A serine in a loop of the target, a DUF5666 domain-containing protein from Hyphomicrobiales, sat cradled by the light chain of an antibody Fv, with a phenylalanine against it and hydrogen bonds reaching it from CDR-L3. The heavy chain covered the neighbouring strands. All structures here were predicted, and every effect on binding was a computational judgement of the modelled interface rather than a measurement.

Target sequence: MSNFVQNNCRVLGTHLTGTTNTTVLTATGYTQVIGVRLSNITSSDKTASVGFYSISATDEYKLLFQHIVPANSAVWLPLDAFALNVGDEIRVQASAANSIDVVTSIAEVPGRSG

Starting Fv: VH: QVQLQESGPGLVKPSETLSLTCTVSGFSVSNSDWHWVRQAPGKGLEWLGVILASGKTLYNTPFTSRLTISVDTSKNQFSLKLSSVTAADTAVYYCARFLMAEGAHWGQGTLVTVSS VL: EIVLTQSPDFQSVTPKEKVTITCRASQSVDSFLHWYQQKPDQSPKLLIKHASTLVSGIPSRFSGSGSGTDFTLTINSLEAEDAATYYCQQTLSLPWTFGQGTKLEIK

Modelled complex:
Amino acid sequence: MSNFVQNNCRVLGTHLTGTTNTTVLTATGYTQVIGVRLSNITSSDKTASVGFYSISATDEYKLLFQHIVPANSAVWLPLDAFALNVGDEIRVQASAANSIDVVTSIAEVPGRSG
Amino acid sequence: QVQLQESGPGLVKPSETLSLTCTVSGFSVSNSDWHWVRQAPGKGLEWLGVILASGKTLYNTPFTSRLTISVDTSKNQFSLKLSSVTAADTAVYYCARFLMAEGAHWGQGTLVTVSS
Amino acid sequence: EIVLTQSPDFQSVTPKEKVTITCRASQSVDSFLHWYQQKPDQSPKLLIKHASTLVSGIPSRFSGSGSGTDFTLTINSLEAEDAATYYCQQTLSLPWTFGQGTKLEIK
């Protein structure tokens, strides 16, 4: 019987230590991104940007750009039915070092992409 | 301006490992995706694999068991190792960076011959 | 894996003629189809990206069209320096693949 349970639901965490655009997820199989949570762990407002890197286009498209993440609070970006193919990435950039934690919720299907 | 230069032995014996290095000039090797493509004499182009800026490697299916792509940040280089080679692996090997906004950057290519 | 089939494999052409090369994909690649020129003993050179966008520095006699599965590279008023092999490439999905090539020669 080969019906499977093919989905691997996972939650990934990243501390953004600098202000450079940082890869928080690289798809190694067909991956649905459920959402991205951005948490400001400091006592002043910050901004963050979330991008989708398409290996097909060799280019990044912003899903959030310099969005305010209030002090001591979080912003949830729902990405229902947002699928990544192998080589696609999610990237996040914070306005200040050591200010934003990123939690990425995904469901992976181990596909035939390699 | 980004420049890519392949280097390595031009002759490799069957069953041994083909090893090539691509030296990157004008750009940090850590900040891009880097590809290998080959072309058998008189034949078309074949994509081998990529190392992403994140460090993740993705290989074309026929090569998943034989191919390793890696980065050496101290020398600003990335490399290819292809194990257990046969005459079918004789080709010109190109390193490449594909940036659609700036176009595509290819090395000059290096011929590797697999022969006894 | 997406197979790209070019036509013709070979064409001998007279200068100043219009040349058309086609590329057909085994499944839709949307607009993620690119055209390269390769002269003997040289690496490939990108001419057209995303089906129809001319790369900076490429002569305007080159153009591309199509989407989905059927794509065309056109050279208006062929010049002698255009003798080369032309490849299409898809980047919609890994593994990236190339067409088998079309060789153009000048009569």

Residues were numbered sequentially along each chain, not by an antibody scheme, and binder residues were labelled heavy or light. Each mutant was compared with its parent, the best design up to that point.

## Light Leu94Asn

The model suggested that light Leu94Asn greatly hindered recognition of the target. This CDR-L3 leucine had rested against target Val86, whereas the mutant could not be placed reliably on the target. Exchanging a hydrophobic partner for a polar amide was a plausible cause, and the parent was kept.

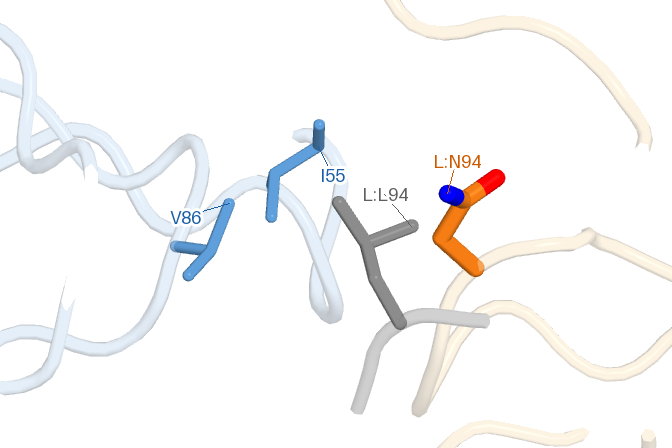
Light Leu94Asn, with the old side chain in gray, the new one in orange, and target Ile55 and Val86 in blue. These views use one predicted model apiece and draw its polar contacts as dashes; the text counts only contacts that most of the models share.

## Heavy Leu99Val

Under heavy Leu99Val, predicted binding was far better. Leucine and valine alike only grazed target Thr58, so the contacts did not explain the gain. The shorter, β-branched side chain may have suited the conformation of CDR-H3. This mutant became the parent.

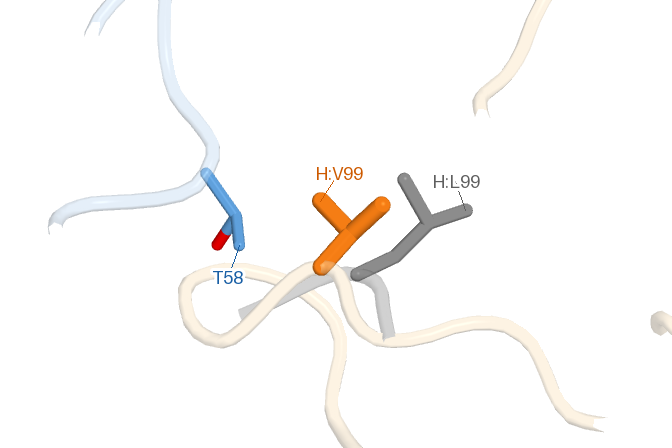
Heavy Leu99Val beside target Thr58.

## Heavy Lys56Ser and light Phe32Ser

Given heavy Lys56Ser and light Phe32Ser, the Fv was expected to bind worse. In CDR-H2, heavy Ser56 kept the contact with target Thr26 and added a hydrogen bond to it. In CDR-L1, light Ser32 traded aromatic packing against target Ser56 and Ala57 for a hydrogen bond to that serine. Heavy Asp33 also lost its packing against target Tyr53, and light Leu92 its backbone hydrogen bond to target Ser56. The new bonds apparently did not compensate, and neither substitution was retained.

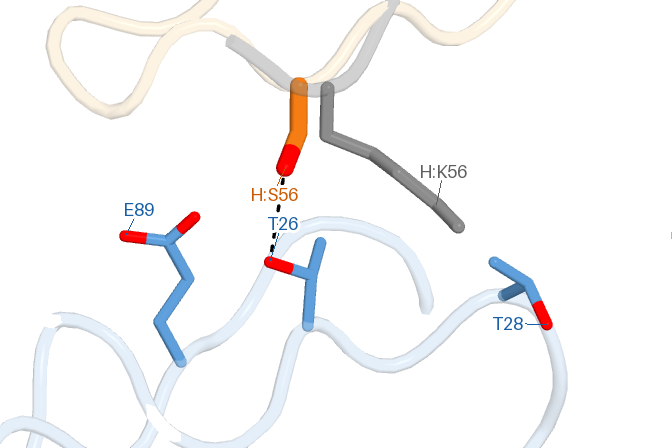
Heavy Lys56Ser with target Thr26, Thr28 and Glu89.

## Heavy Val99Ala and Ala101Lys

In the modelled complex, heavy Val99Ala with Ala101Lys was an affinity-enhancing change. Heavy position 99 stayed in marginal contact with target Thr58. Heavy Ala101 had made no consistent contact, but the lysine just reached target Thr58 and Asp59. A positive charge near the aspartate may have helped, although the two substitutions were not tested separately. Both were carried forward.

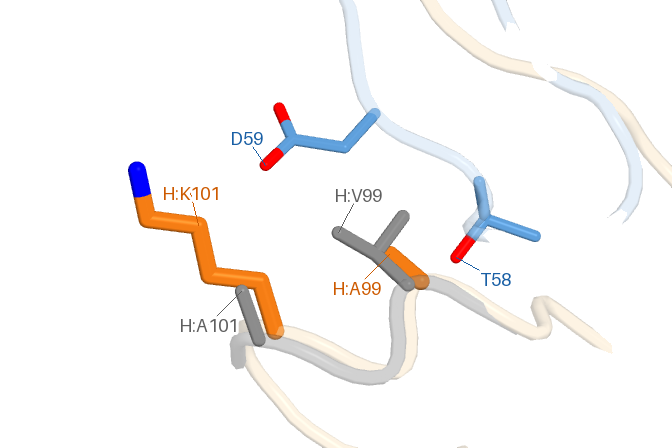
Heavy Ala101Lys and Val99Ala near target Thr58 and Asp59.

## Heavy Ser54His

For predicted binding, heavy Ser54His was harmful. The histidine preserved this CDR-H2 serine's contact with target Thr23 and its hydrogen bonds to target Thr26 and Glu89. It also pressed against Thr26, which heavy Lys56 ceased to do, while heavy Phe98 gained a backbone hydrogen bond to target Thr58. The ring may have crowded out the lysine, but the contacts gave no clear explanation. The serine was kept.

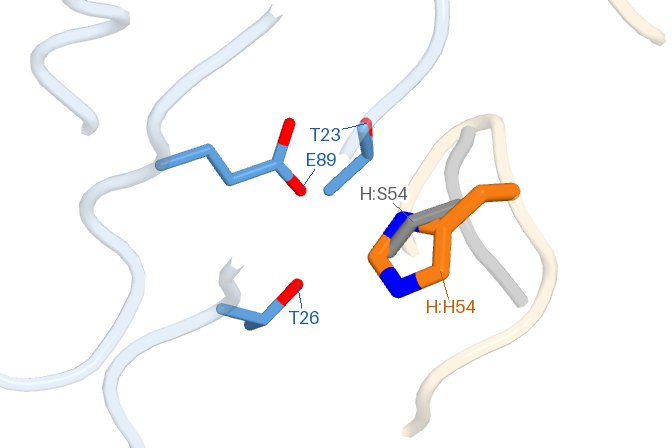
Heavy Ser54His with target Thr23, Thr26 and Glu89.

## Heavy Ala53Ser and Ala99Val

The model suggested that heavy Ala53Ser with Ala99Val enhanced recognition. Heavy Ser53 brushed target Glu89 and Arg91, where alanine had found no lasting partner, and the restored valine remained at the edge of target Thr58. Heavy Lys101 now settled against target Asp59. A small hydroxyl side chain plausibly suited the charged surface, though the valine could equally have contributed. This mutant became the parent.

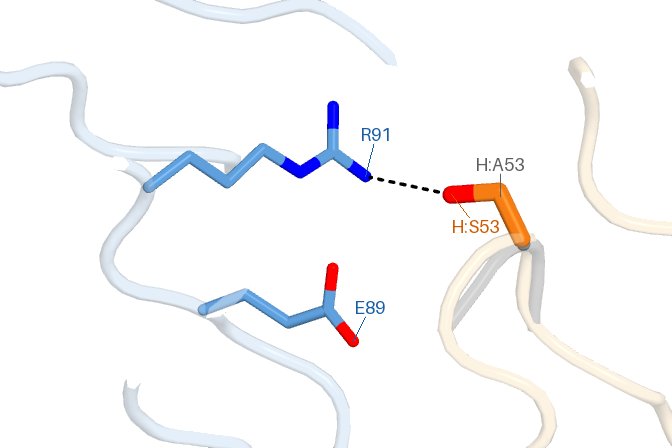
Heavy Ala53Ser beside target Glu89 and Arg91.

## Heavy Ser54Arg and light Leu94Arg

Under heavy Ser54Arg and light Leu94Arg, computed binding was far worse, and no dependable binding geometry emerged. In the parent, the serine had touched target Thr23 and hydrogen-bonded to target Glu89, while the leucine had covered target Val86. A long, charged arginine may have fitted poorly at either site, even with a glutamate near the first. The parent was unchanged.

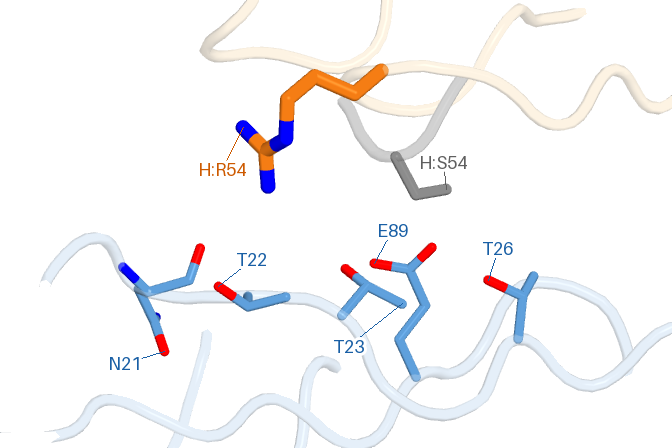
Heavy Ser54Arg laid onto the parent's pose, with target Thr23, Thr26 and Glu89.

## Heavy Asp33Trp

Given heavy Asp33Trp, the Fv was expected to bind far worse. The CDR-H1 aspartate had lain against target Tyr53 and formed a hydrogen bond with it, but the mutant's position on the target was uncertain. An indole cannot accept a hydrogen bond as a carboxylate does, and it probably needed more room than was available. The aspartate was retained.

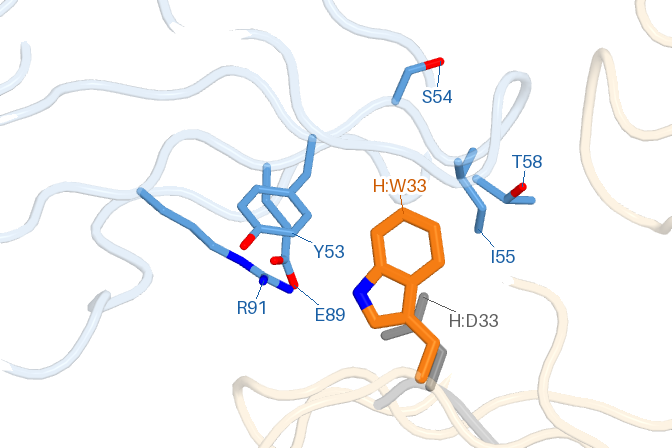
Heavy Asp33Trp among target Tyr53, Ile55, Thr58, Glu89 and Arg91.

## Heavy Ser53Asp and Val99Ser

In the modelled complex, heavy Ser53Asp with Val99Ser was a strongly affinity-reducing change. The aspartate formed a salt bridge with target Arg91 but also brought its negative charge close to target Glu89. Heavy Ser99 skimmed target Thr58 as valine had, while light Trp96 lost its packing against that threonine. Charge repulsion, an altered CDR-H3 or both may have outweighed the salt bridge. The pair was discarded.

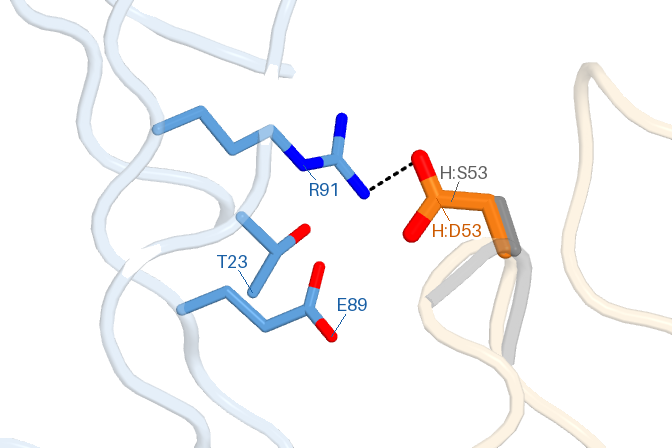
Heavy Ser53Asp with target Thr23, Glu89 and Arg91.

## Heavy Phe98Tyr and light Phe32Pro

For predicted binding, heavy Phe98Tyr with light Phe32Pro was very harmful. Heavy Phe98 had made only glancing contact with target Thr58, whereas light Phe32 had lain across target Ser56 and Ala57. Proline removed that aromatic surface and may have distorted CDR-L1. With no trustworthy model of the mutant complex, however, a cost from the tyrosine hydroxyl could not be excluded. Neither substitution was kept.

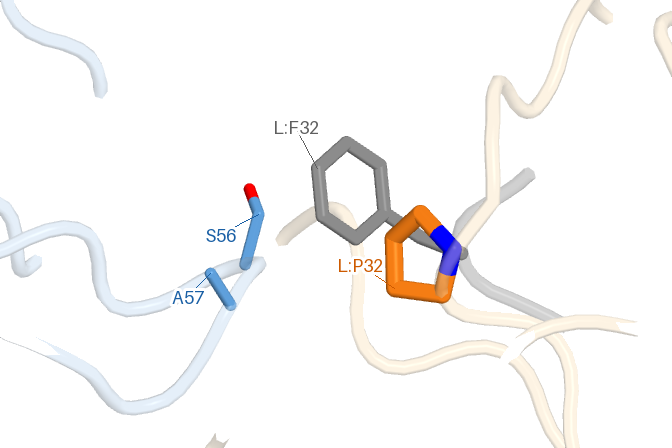
Light Phe32Pro laid onto the parent's pose, with target Ser56 and Ala57.

## Heavy Leu58Thr

The model suggested that heavy Leu58Thr severely hindered recognition. This CDR-H2 leucine had fitted against target Val86, which the shorter, more polar threonine scarcely reached. As with light Leu94Asn, the result implied that this valine favored close hydrophobic cover, supplied in the parent by both chains. The leucine stayed.

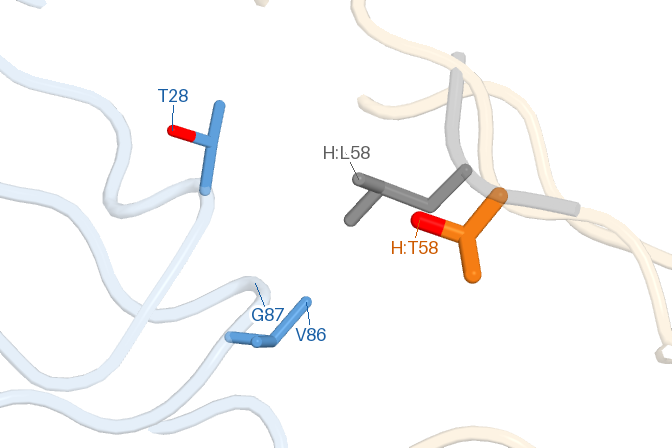
Heavy Leu58Thr with target Thr28, Val86 and Gly87.

## Heavy Ser53Arg and Met100Thr

Under heavy Ser53Arg and Met100Thr, predicted binding was worse. The arginine lay against target Arg91, placing two positive charges together. Heavy Thr100 kept the backbone hydrogen bond to target Thr58 and added side-chain hydrogen bonds to that residue and to the backbone of target Ala57. Repulsion may have outweighed these additions, or the loss of methionine may itself have been costly. The parent was retained.

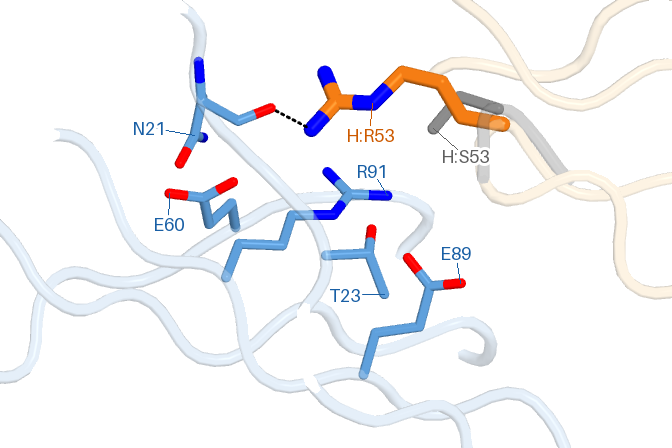
Heavy Ser53Arg near target Thr23, Glu89 and Arg91.

## Heavy Leu52Phe and Ser54Phe

Given heavy Leu52Phe and Ser54Phe, the Fv was expected to bind far worse. Heavy Leu52 had loosely bordered target Thr26, Ile55, Gly87 and Glu89, and heavy Ser54 had offered that glutamate a hydroxyl, which phenylalanine lacks. The mutant had no well-defined placement, possibly because two rings overfilled the space between CDR-H2 and the target. It was not carried forward.

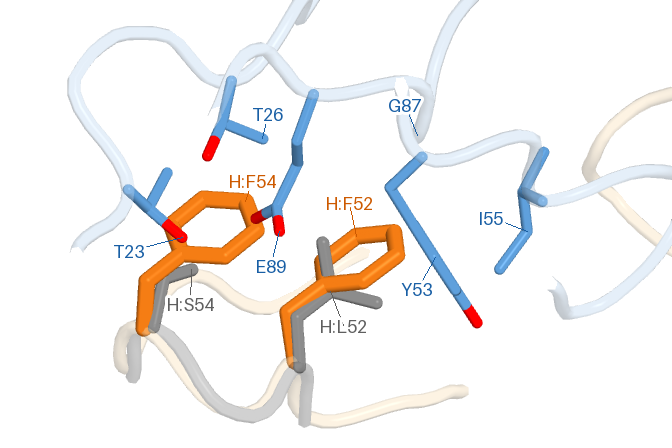
Heavy Leu52Phe and Ser54Phe laid onto the parent's pose, with target Thr23, Thr26, Ile55, Gly87 and Glu89.

## Heavy Lys56Ser and light Leu94Phe

In the modelled complex, heavy Lys56Ser with light Leu94Phe reduced affinity sharply. The lysine had stretched along target Thr26 and Thr28, but the serine kept only a faint contact with the latter. Light Phe94 reached target Ile55 as well as Val86. Meanwhile, heavy Asp33 lost its hydrogen bond to target Tyr53 and approached the like-charged target Glu89, and heavy Ser54 exchanged its contacts with target Thr23 and Glu89 for packing against Thr26. Disturbance of this polar network was a likely cost, and the pair was dropped.

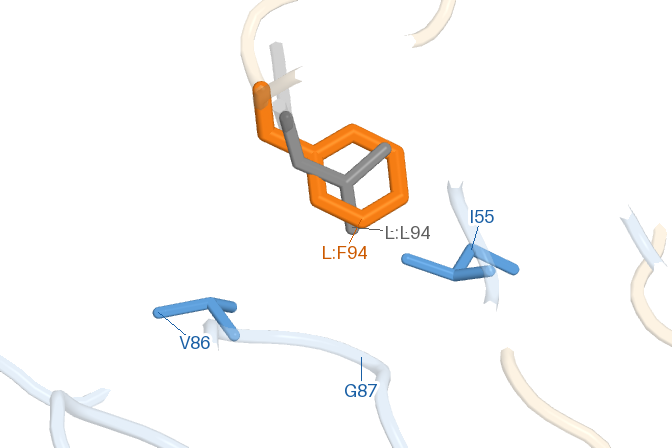
Light Leu94Phe with target Ile55, Val86 and Gly87.

## Heavy Val99Gln and light Leu94Trp

For predicted binding, heavy Val99Gln with light Leu94Trp was highly detrimental. The glutamine leaned on target Tyr53, where valine had merely grazed target Thr58. The tryptophan met target Ile55 and hydrogen-bonded to the backbone of target Val86, in place of leucine's packing against that valine. The Fv shifted, bringing heavy Leu52 against target Gly87 and letting heavy Ser53 hydrogen-bond to target Glu89.

However, heavy Ser54 lost target Thr23 and Glu89, heavy Lys56 lost target Thr26, and heavy Asp33 came near the negative charge of Glu89. The larger side chains seemed to gain local contacts at the expense of the overall fit, and the parent was kept.

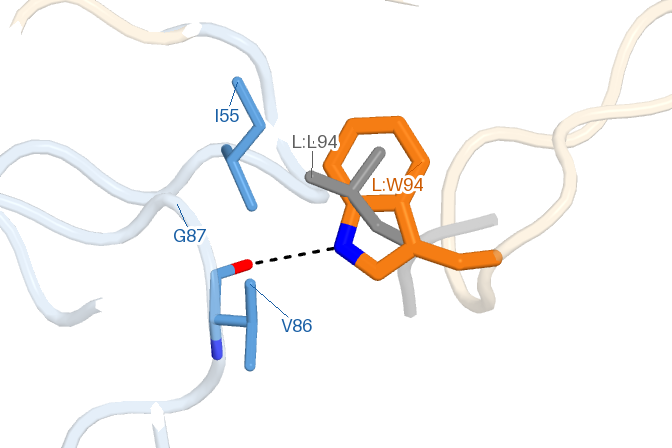
Light Leu94Trp with target Ile55, Val86 and Gly87.

## The best design and the target's preferences

The best design carried heavy Ala53Ser, Leu99Val and Ala101Lys and was predicted to bind far better than the starting Fv. Its interface was modelled with confidence and included a salt bridge from heavy Lys101 to target Asp59.

Final Fv: VH: QVQLQESGPGLVKPSETLSLTCTVSGFSVSNSDWHWVRQAPGKGLEWLGVILSSGKTLYNTPFTSRLTISVDTSKNQFSLKLSSVTAADTAVYYCARFVMKEGAHWGQGTLVTVSS VL: EIVLTQSPDFQSVTPKEKVTITCRASQSVDSFLHWYQQKPDQSPKLLIKHASTLVSGIPSRFSGSGSGTDFTLTINSLEAEDAATYYCQQTLSLPWTFGQGTKLEIK

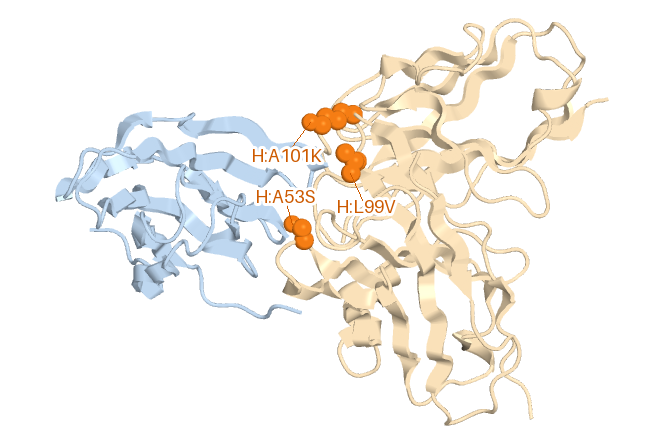
The whole final complex, with the target in pale blue, the binder in pale orange, and side chains that differ from the start as orange spheres.

The predictions favored leucines at heavy 58 and light 94 to cover target Val86. Around the target's serine loop, the best design kept light Phe32 against Ser56 and Ala57, light Trp96 against Ile55 and Thr58, and hydrogen bonds from light Thr91 and Leu92 to Ser56. Of these four binder residues, only light Phe32 was varied, and never alone.

Along the strands, they favored compact polar side chains: heavy Asp33 for target Tyr53, heavy Ser54 for target Thr23 and Glu89, and a neutral heavy Ser53 beside target Glu89 and Arg91. The longer heavy Lys56 spanned target Thr26 and Thr28. In CDR-H3, valine was preferred to leucine at heavy 99, with the backbone of heavy Met100 bonded to target Thr58 and a positive charge at heavy 101 facing target Asp59.

The predictions argued against polar replacements for the two leucines and against bulk at heavy 33 or 54. On the weaker evidence of paired substitutions, they also disfavored either charge at heavy 53 and aromatic rings at light 94. Extra hydrogen bonds or a new salt bridge did not ensure better predicted binding when they came with like charges in proximity or the loss of existing packing.